# Nanobody swaps against a choice-of-anchor D domain-containing protein

The target was a choice-of-anchor D domain-containing protein from *Caldicellulosiruptor morganii*, possibly a single domain of it.

Target sequence: MKSFRHNQHKQKNVNFGTVSIGNTYKKTITISNSGSANLKISAATIGGTDTDEFSFEANKVINKILKPKEKISFNVILKPKTRGTKSAYITITSNDINKKSKITLSAKVK

Starting nanobody, numbered sequentially along the chain: QVQLVESGGGLVQAGGSLRLSCAASGSIFRGSVMGWYRQAPGKQRELVAAIFSNGVTNYADSVKGRFTLSRDNAKNTVYLQMNSLKPEDTAVYYCNVLGDERYWGQGTQVTVSS

Co-folded model of the target and the binder:
């Protein structure tokens, strides 16, 4: 077995469900290093259609270095502004062999 | 073409304050997550603060409670108010769209003397 880095987050989709304008909602994403070498997260950002509804704790994830078996957690924050189905995604860039990974974000705002 | 312009840096005594500005084109600014980064000599560029299009901010632990990031969407500008400055805040400060490598400018130097 050669040493390698592996970015794993079990939340491929973060669904806030049905939510209401005027409230703030949070869900936690956990990133773990299941590989045998250090994992460095060099960037994280948000994209997609409804980016003005979502945010995340960028300073808790960007530039973090995870040793083998280490984990970090950060919150994704939804502050709904308009009614309807909402979608966005977080892209995490690292030195993993899959340099970029996406976490989809969704909600239905009533 | 580079459409981000940093300003407001300078020399200040420890404990002092500075206000940095970043003016952007509307096409870059609108809908974007804007970030301030800093790079001290011999160190990697690090994210200091980010402001999302909905106004949510977050900060590096080293600056929490001392720095405040705000945005003026009418002027396509973000501001970094830096209070209680320390010598370890000395760096070149850059603004950019979070996660984007296309718009790095020359930055603005902040020097904090003891």
């Amino acid at each position: 077995m050669k040493s390698f880095r592996h970015n794993q987050h079990k939340q491929k989709n973060v669904n806030f469900g049905t939510v209401s304008i005027g409230n703030t909602y949070k869900k936690t994403i956990t990133i773990s290093n299941s590989g045998s070498a250090n994992l460095k997260i060099s960037a994280a950002t948000i994209g997609g259609t409804d980016t003005d509804e979502f945010s995340f704790e960028a300073n808790k994830v960007i530039n973090k270095i995870l040793k083998p078996k280490e984990k970090i957690s950060f919150n994704v924050i939804l502050k709904p502004k308009t009614r309807g189905t909402k979608s966005a995604y977080i892209t995490i860039t690292s030195n993993d062999i899959n340099k970029k990974s996406k976490i989809t974000l969704s909600a239905k705002v009533k | 073409q580079v459409q981000l312009v940093e300003s407001g840096g300078g020399l200040v005594q420890a404990g002092g304050s500075l206000r940095l500005s970043c003016a952007a084109s509307g096409s870059i600014f609108r809908g974007s997550v804007m970030g301030w980064y800093r790079q001290a000599p011999g160190k990697q560029r690090e994210l200091v603060a980010a402001i999302f299009s909905n106004g949510v901010t977050n900060y590096a632990d080293s600056v929490k409670g001392r720095f405040t990031l705000s945005r003026d969407n009418a002027k396509n500008t973000v501001y970094l108010q830096m209070n209680s400055l320390k010598p370890e805040d000395t760096a070149v400060y850059y603004c950019n769209v979070l996660g984007d490598e296309r718009y790095w400018g020359q930055g603005t130097q902040v020097t904090v003397s003891s």

All structures were computer models, and every effect on binding was predicted from them rather than measured.

## L98I

L98I, in the binder's CDR3, was predicted to bind far more weakly than the starting design. Leucine had rested against target I62 and made a backbone hydrogen bond to target T45. Isoleucine lost that bond and only grazed target A44, T45 and I62, so equal size and hydrophobicity apparently did not guarantee an equal fit.

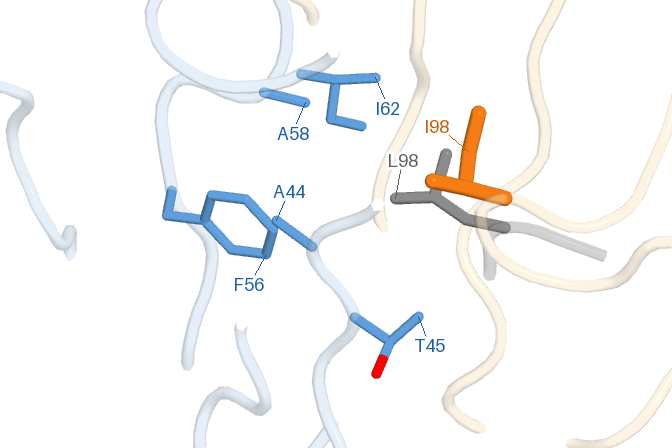
L98I near target A44, T45 and I62, with the old side chain in gray, the new one in orange and target residues in blue. Only one of the repeated predictions is pictured each time, with dashes for its possible hydrogen bonds; the text counts only contacts that most of the models share.

## N58W

The calculation strongly disfavored N58W in CDR2. Asparagine had hydrogen-bonded to the backbone of target F56 and A58 and lain against target E57. With tryptophan, the binder could not be placed reliably, perhaps because the double ring was too bulky for this spot.

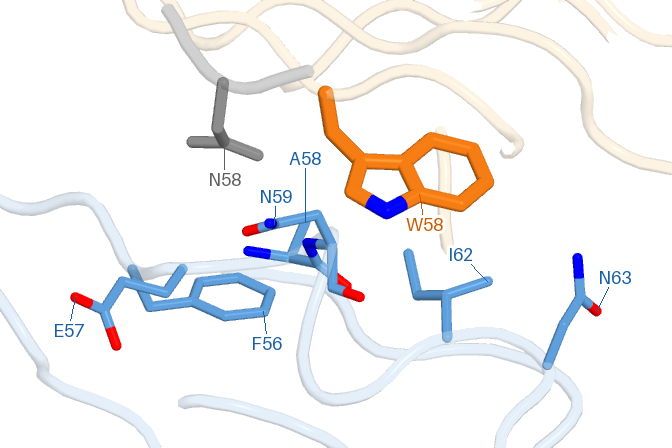
N58W beside target F56, E57, A58 and N59.

## F52W+S53Y

The CDR2 pair F52W+S53Y scored far below the starting design. Binder F52 had sat against target I46, S55 and F56, while binder S53 only skimmed target T51 and D52. The variant's pose was uncertain. Crowding was plausible with two larger side chains, but neither swap could be blamed individually.

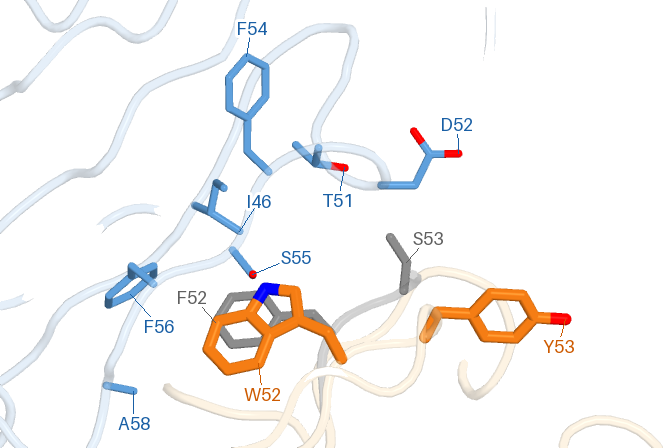
F52W+S53Y with target I46, T51, D52, S55 and F56.

## N58V

N58V was predicted to bind more tightly and became the working design. Valine gave up asparagine's hydrogen bonds and settled against N59 in a target helix. Elsewhere, binder G31 gained a backbone hydrogen bond to target T51 and binder L98 reached target F56, while binder N54 left target D52. Alongside the tryptophan result, this suggested that a compact fit mattered more here than polarity.

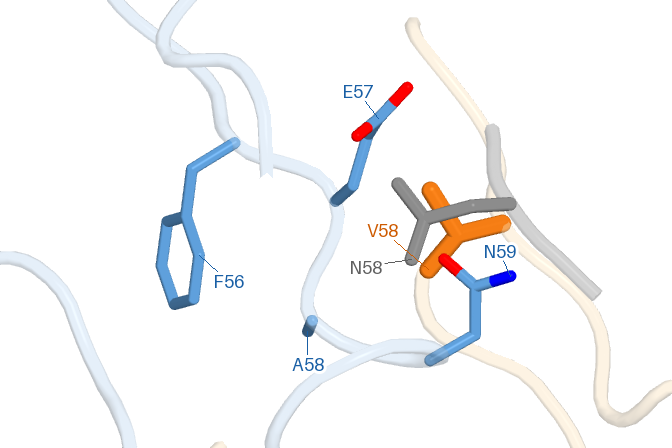
N58V next to target F56, E57, A58 and N59.

## G31R+S53R

G31R+S53R, spanning CDR1 and CDR2, scored above the working design, and both swaps were carried forward with N58V. Where serine had made little contact, binder R53 hydrogen-bonded to target T51 and lay along T51 and D52. Binder N54 gained hydrogen bonds to target S55 and the backbone of target E53, although binder L98 left target F56.

Binder R31 lost glycine's bond to target T51 and found no lasting partner. Positive charge plausibly suited this acidic target loop, but the trial could not divide the credit between the arginines.

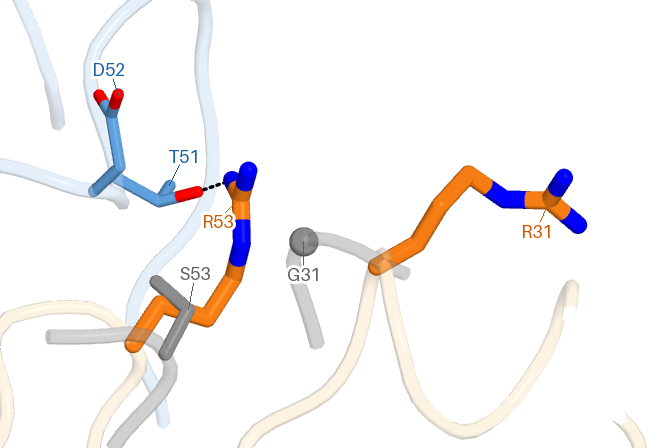
G31R+S53R with target T51 and D52.

## N54E

N54E in CDR2 was expected to hurt badly. Glutamate kept the hydrogen bond to target S55 but lost asparagine's backbone bond and packing with target E53. Binder F52 also parted from target I46. A longer, negative side chain was probably a poor neighbor for the target's D52 and E53.

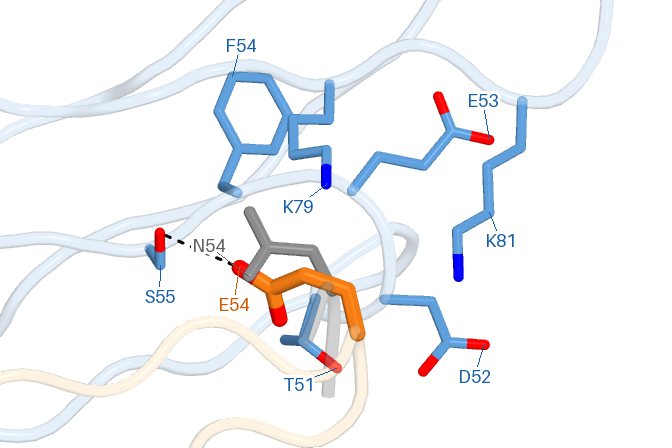
N54E near target D52, E53 and S55.

## F52N

With F52N, the binder was predicted to bind much more weakly. The ring that had covered target I46, S55 and F56 became a small polar amide, and no dependable pose emerged. Loss of nonpolar surface against this partly hydrophobic patch was a likely cause.

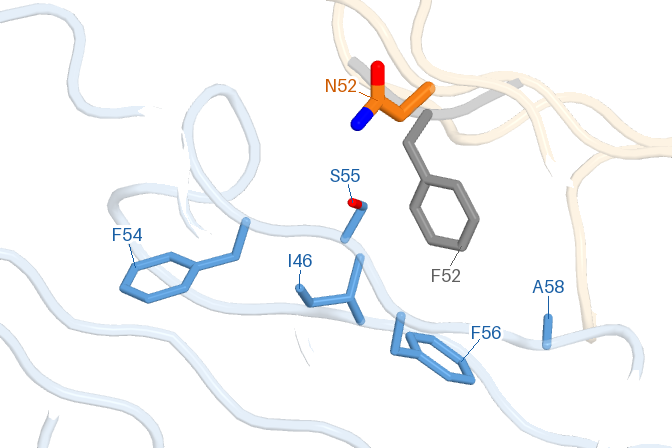
F52N, laid onto the earlier design's pose, with target I46, S55 and F56.

## F52M

F52M also fell far below the working design. Methionine was nonpolar, yet the model could not settle on a binding position. Its flexible chain may have been a poor substitute for a flat, rigid ring against target I46 and F56.

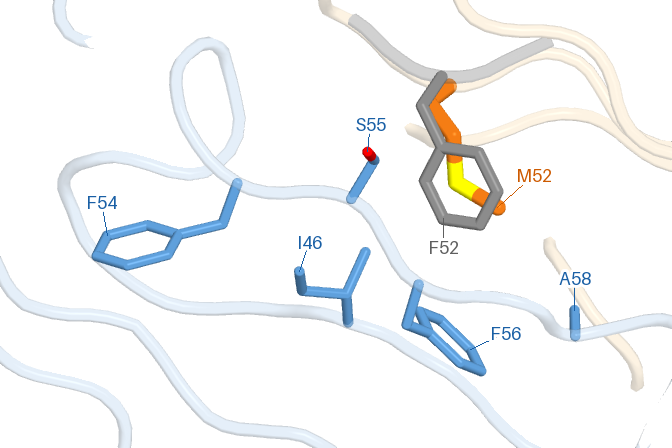
F52M facing target I46, S55 and F56.

## R53S

R53S, which restored serine while keeping binder R31, was predicted to be harmful. Serine touched target D52 but lost the hydrogen bond to target T51, and binder N54 lost its bonds to target E53 and S55. A new bond from binder R31 to the backbone of target T49 did not compensate. This isolated a contribution from R53, which seemed both to hold the loop and to support its neighbor.

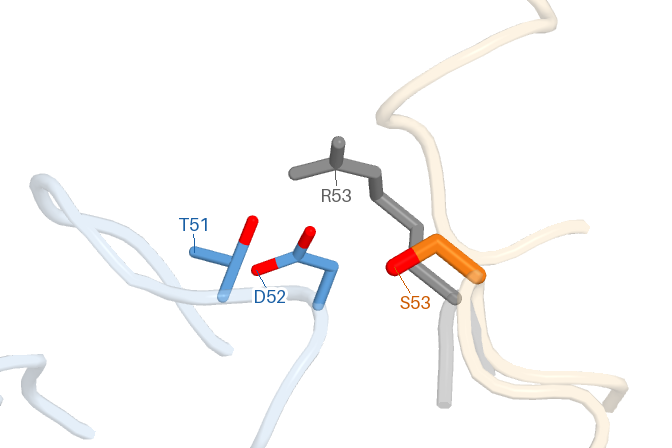
R53S beside target T51 and D52.

## N54Y

N54Y was heavily disfavored by the calculation. Tyrosine spread across target D52, E53 and K81 but made none of asparagine's hydrogen bonds. Binder R53 gained a salt bridge with target D52, while binder F52 lost target I46, as it had with N54E. The large ring may have pushed CDR2 out of its preferred fit.

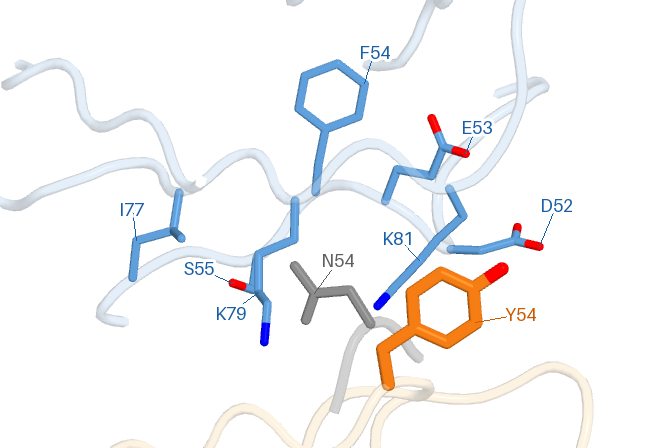
N54Y among target D52, E53, S55 and K81.

## L98V

L98V scored below the working design. The backbone hydrogen bond to target T45 disappeared, and valine merely brushed target A44. Like isoleucine, it appeared unable to keep CDR3 seated against this target strand.

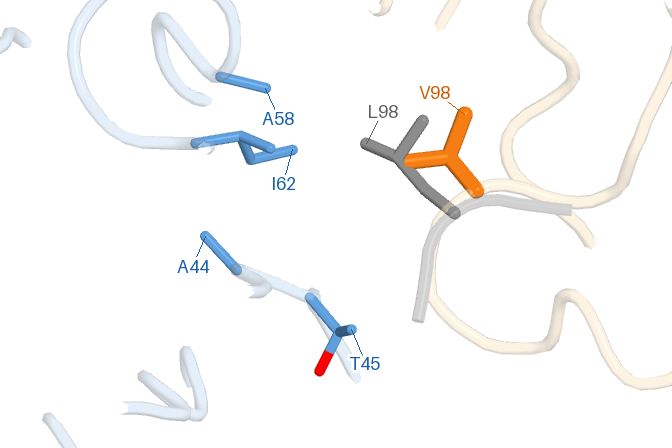
L98V near target A44, T45 and I62.

## N54D

N54D was predicted to be very harmful. Aspartate nearly matched the shape of the asparagine that had bonded to target E53 and S55, but the complex had no trustworthy pose. Aspartate cannot donate a side-chain hydrogen bond, and its charge may have been repelled by target D52 and E53.

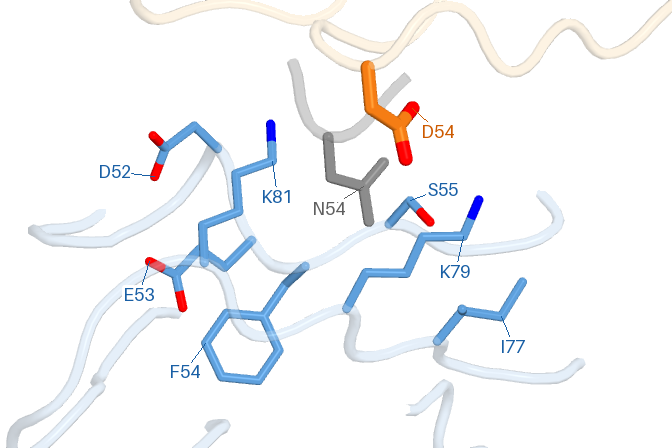
N54D with target D52, E53 and S55.

## L98T

L98T was predicted to be harmless but no improvement, so the working design kept leucine. Threonine leaned on target T45 in place of the backbone hydrogen bond. Binder Q44 and L47 gained contact with target N63 and N59, respectively, and binder R53 made a backbone hydrogen bond to target K81.

These gains may have offset the loss. Threonine branches near the backbone just as valine and isoleucine do, so branching alone could not explain their results.

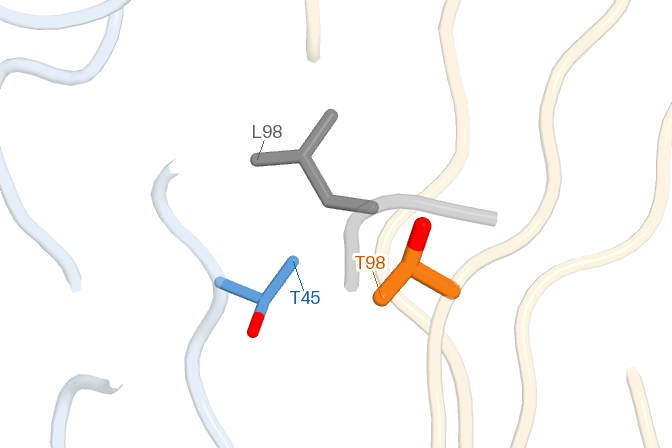
L98T beside target T45, with the old binder laid onto the new pose.

## N54S

N54S scored about level with the working design and was not adopted. Serine made only glancing contacts around target D52 and S55, while binder L98 gained contact with target F56 and A58. Asparagine's hydrogen bonds thus looked dispensable. A small, uncharged side chain best fitted all the results at this position.

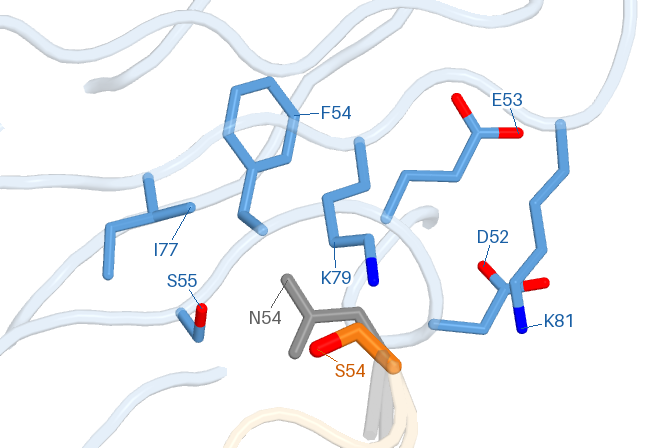
N54S near target D52, E53, S55 and K79.

## F52L

The calculation placed F52L far below the working design. With leucine replacing the ring against target I46, S55 and F56, the binder's placement became uncertain. As with methionine, hydrophobicity without phenylalanine's shape seemed insufficient.

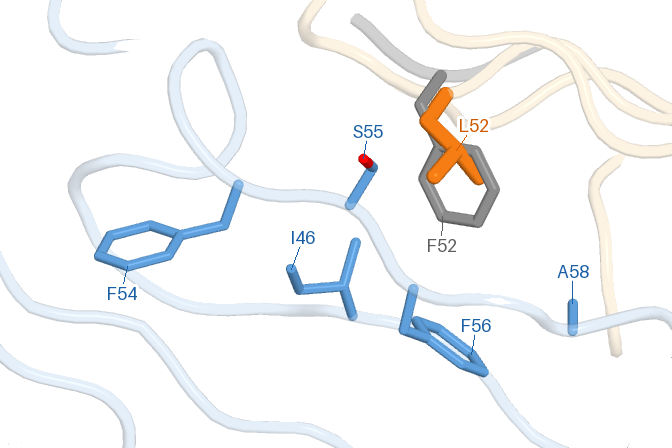
F52L, laid onto the earlier design's pose, with target I46, S55 and F56.

## D100N

D100N in CDR3 was expected to help, and it joined N58V+G31R+S53R in the working design. Neither aspartate nor asparagine touched the target consistently. However, binder E101 gained a hydrogen bond to target S42 and contact with target A43, and binder L98 closed onto target T45, while binder R53 lost its packing against target T51. Removing the charge may have helped CDR3 settle, though the contacts showed no direct cause.

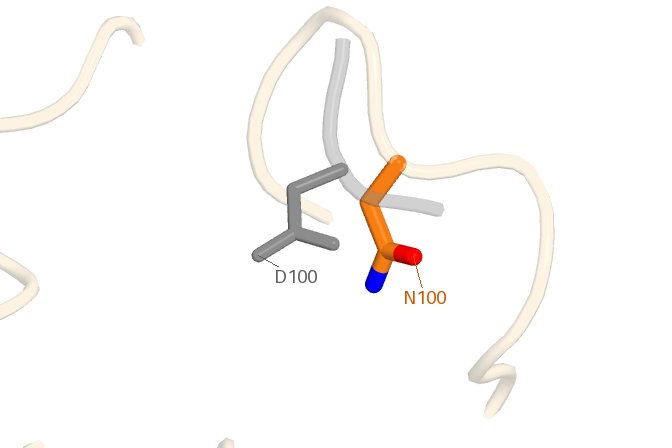
D100N, with no target residue close enough to be drawn.

## F52Y

F52Y was predicted to bind far more weakly. Tyrosine retained the contacts with target I46, S55 and F56 and added a hydrogen bond to the backbone of target F56. Yet binder L98 lost its hold on target T45 and I62. Accommodating one extra hydroxyl may have shifted the binder enough to loosen CDR3.

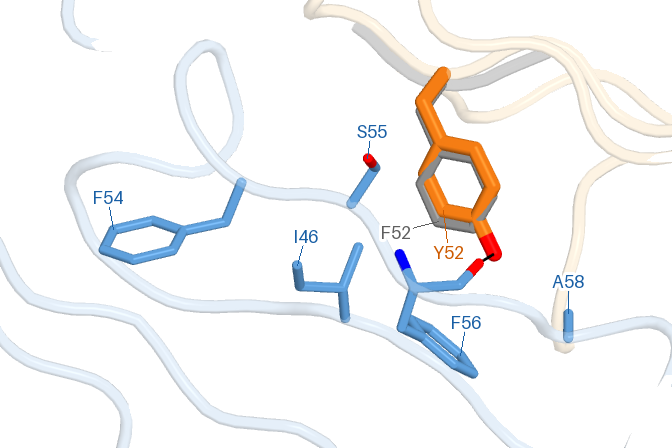
F52Y against target I46, S55 and F56.

## F52M with N100 present

F52M, repeated on the working design that now carried D100N, again scored far below it. Without the ring against target I46, S55 and F56, the pose was once more unresolved. The added CDR3 contacts apparently could not make up for it.

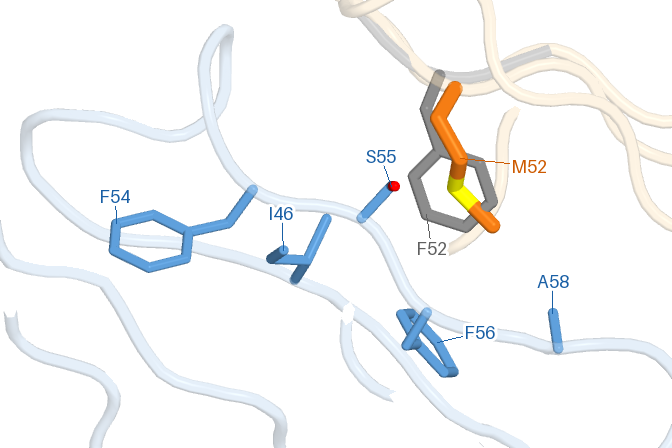
F52M with target I46, S55 and F56.

## V56Y+G99N

V56Y+G99N, in CDR2 and CDR3, was expected to hurt considerably. Tyrosine kept valine's contacts with target S55 and I77 and added target E57. Glycine had lightly touched target A43, A44 and T45, whereas asparagine grazed only T45.

Binder L98 lost its bond and packing with target T45, and binder E101 lost its bond to target S42. Either tyrosine's bulk or the loss of glycine's flexibility could have unseated CDR3, and the swaps were not tested separately.

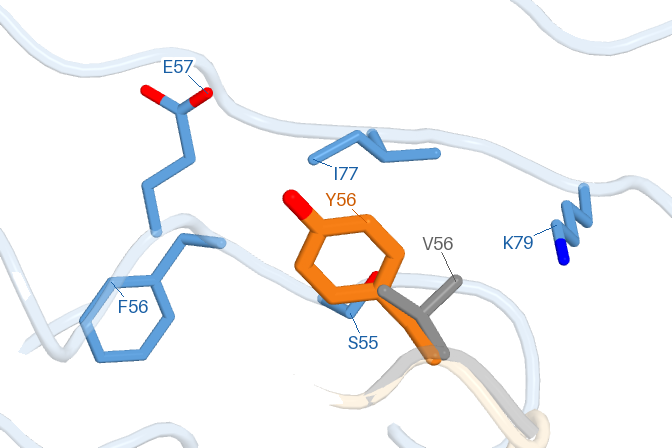
V56Y beside target S55, E57 and I77.

## G31R+S53R+N58V+D100N

The best design overall carried G31R+S53R+N58V+D100N. It was predicted to bind far more tightly than the starting nanobody, and its interface was modelled with confidence.

Final sequence: QVQLVESGGGLVQAGGSLRLSCAASGSIFRRSVMGWYRQAPGKQRELVAAIFRNGVTVYADSVKGRFTLSRDNAKNTVYLQMNSLKPEDTAVYYCNVLGNERYWGQGTQVTVSS

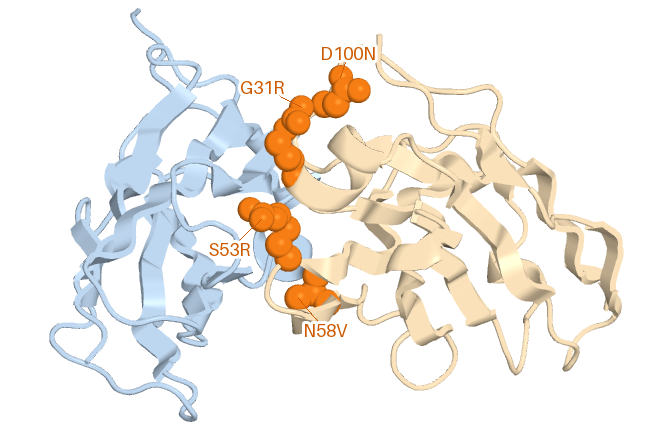
The final complex, with the target in pale blue, the binder in pale orange and side chains that differ from the start as orange spheres.

## What the predictions favored

The predictions favored phenylalanine at binder position 52, against target I46, S55 and F56. Every replacement tried was strongly disfavored, even tyrosine. Beside the target's T51–E53 loop, they favored arginine at binder 53 and a small, neutral asparagine or serine at 54, where acids and a bulky ring were best avoided. Binder 58 did best with compact valine against target N59 and poorly with tryptophan.

In CDR3, the predictions favored keeping the binder close to the target's S42–T45 strand through L98 and E101, with neutral asparagine at 100. Threonine was tolerated at binder 98, but isoleucine and valine were disfavored. Binder V56 and G99 were safest left alone, although they were only changed together, and R31's own value remained unknown.

The final model also held hydrogen bonds from binder Q44, R45 and Y59 to target K40, N63 and N59, respectively, and contact between binder L47 and target A58, none of them probed by a swap. Overall, the predictions favored keeping CDR2 and CDR3 seated together, since an added contact in one place often came with losses elsewhere.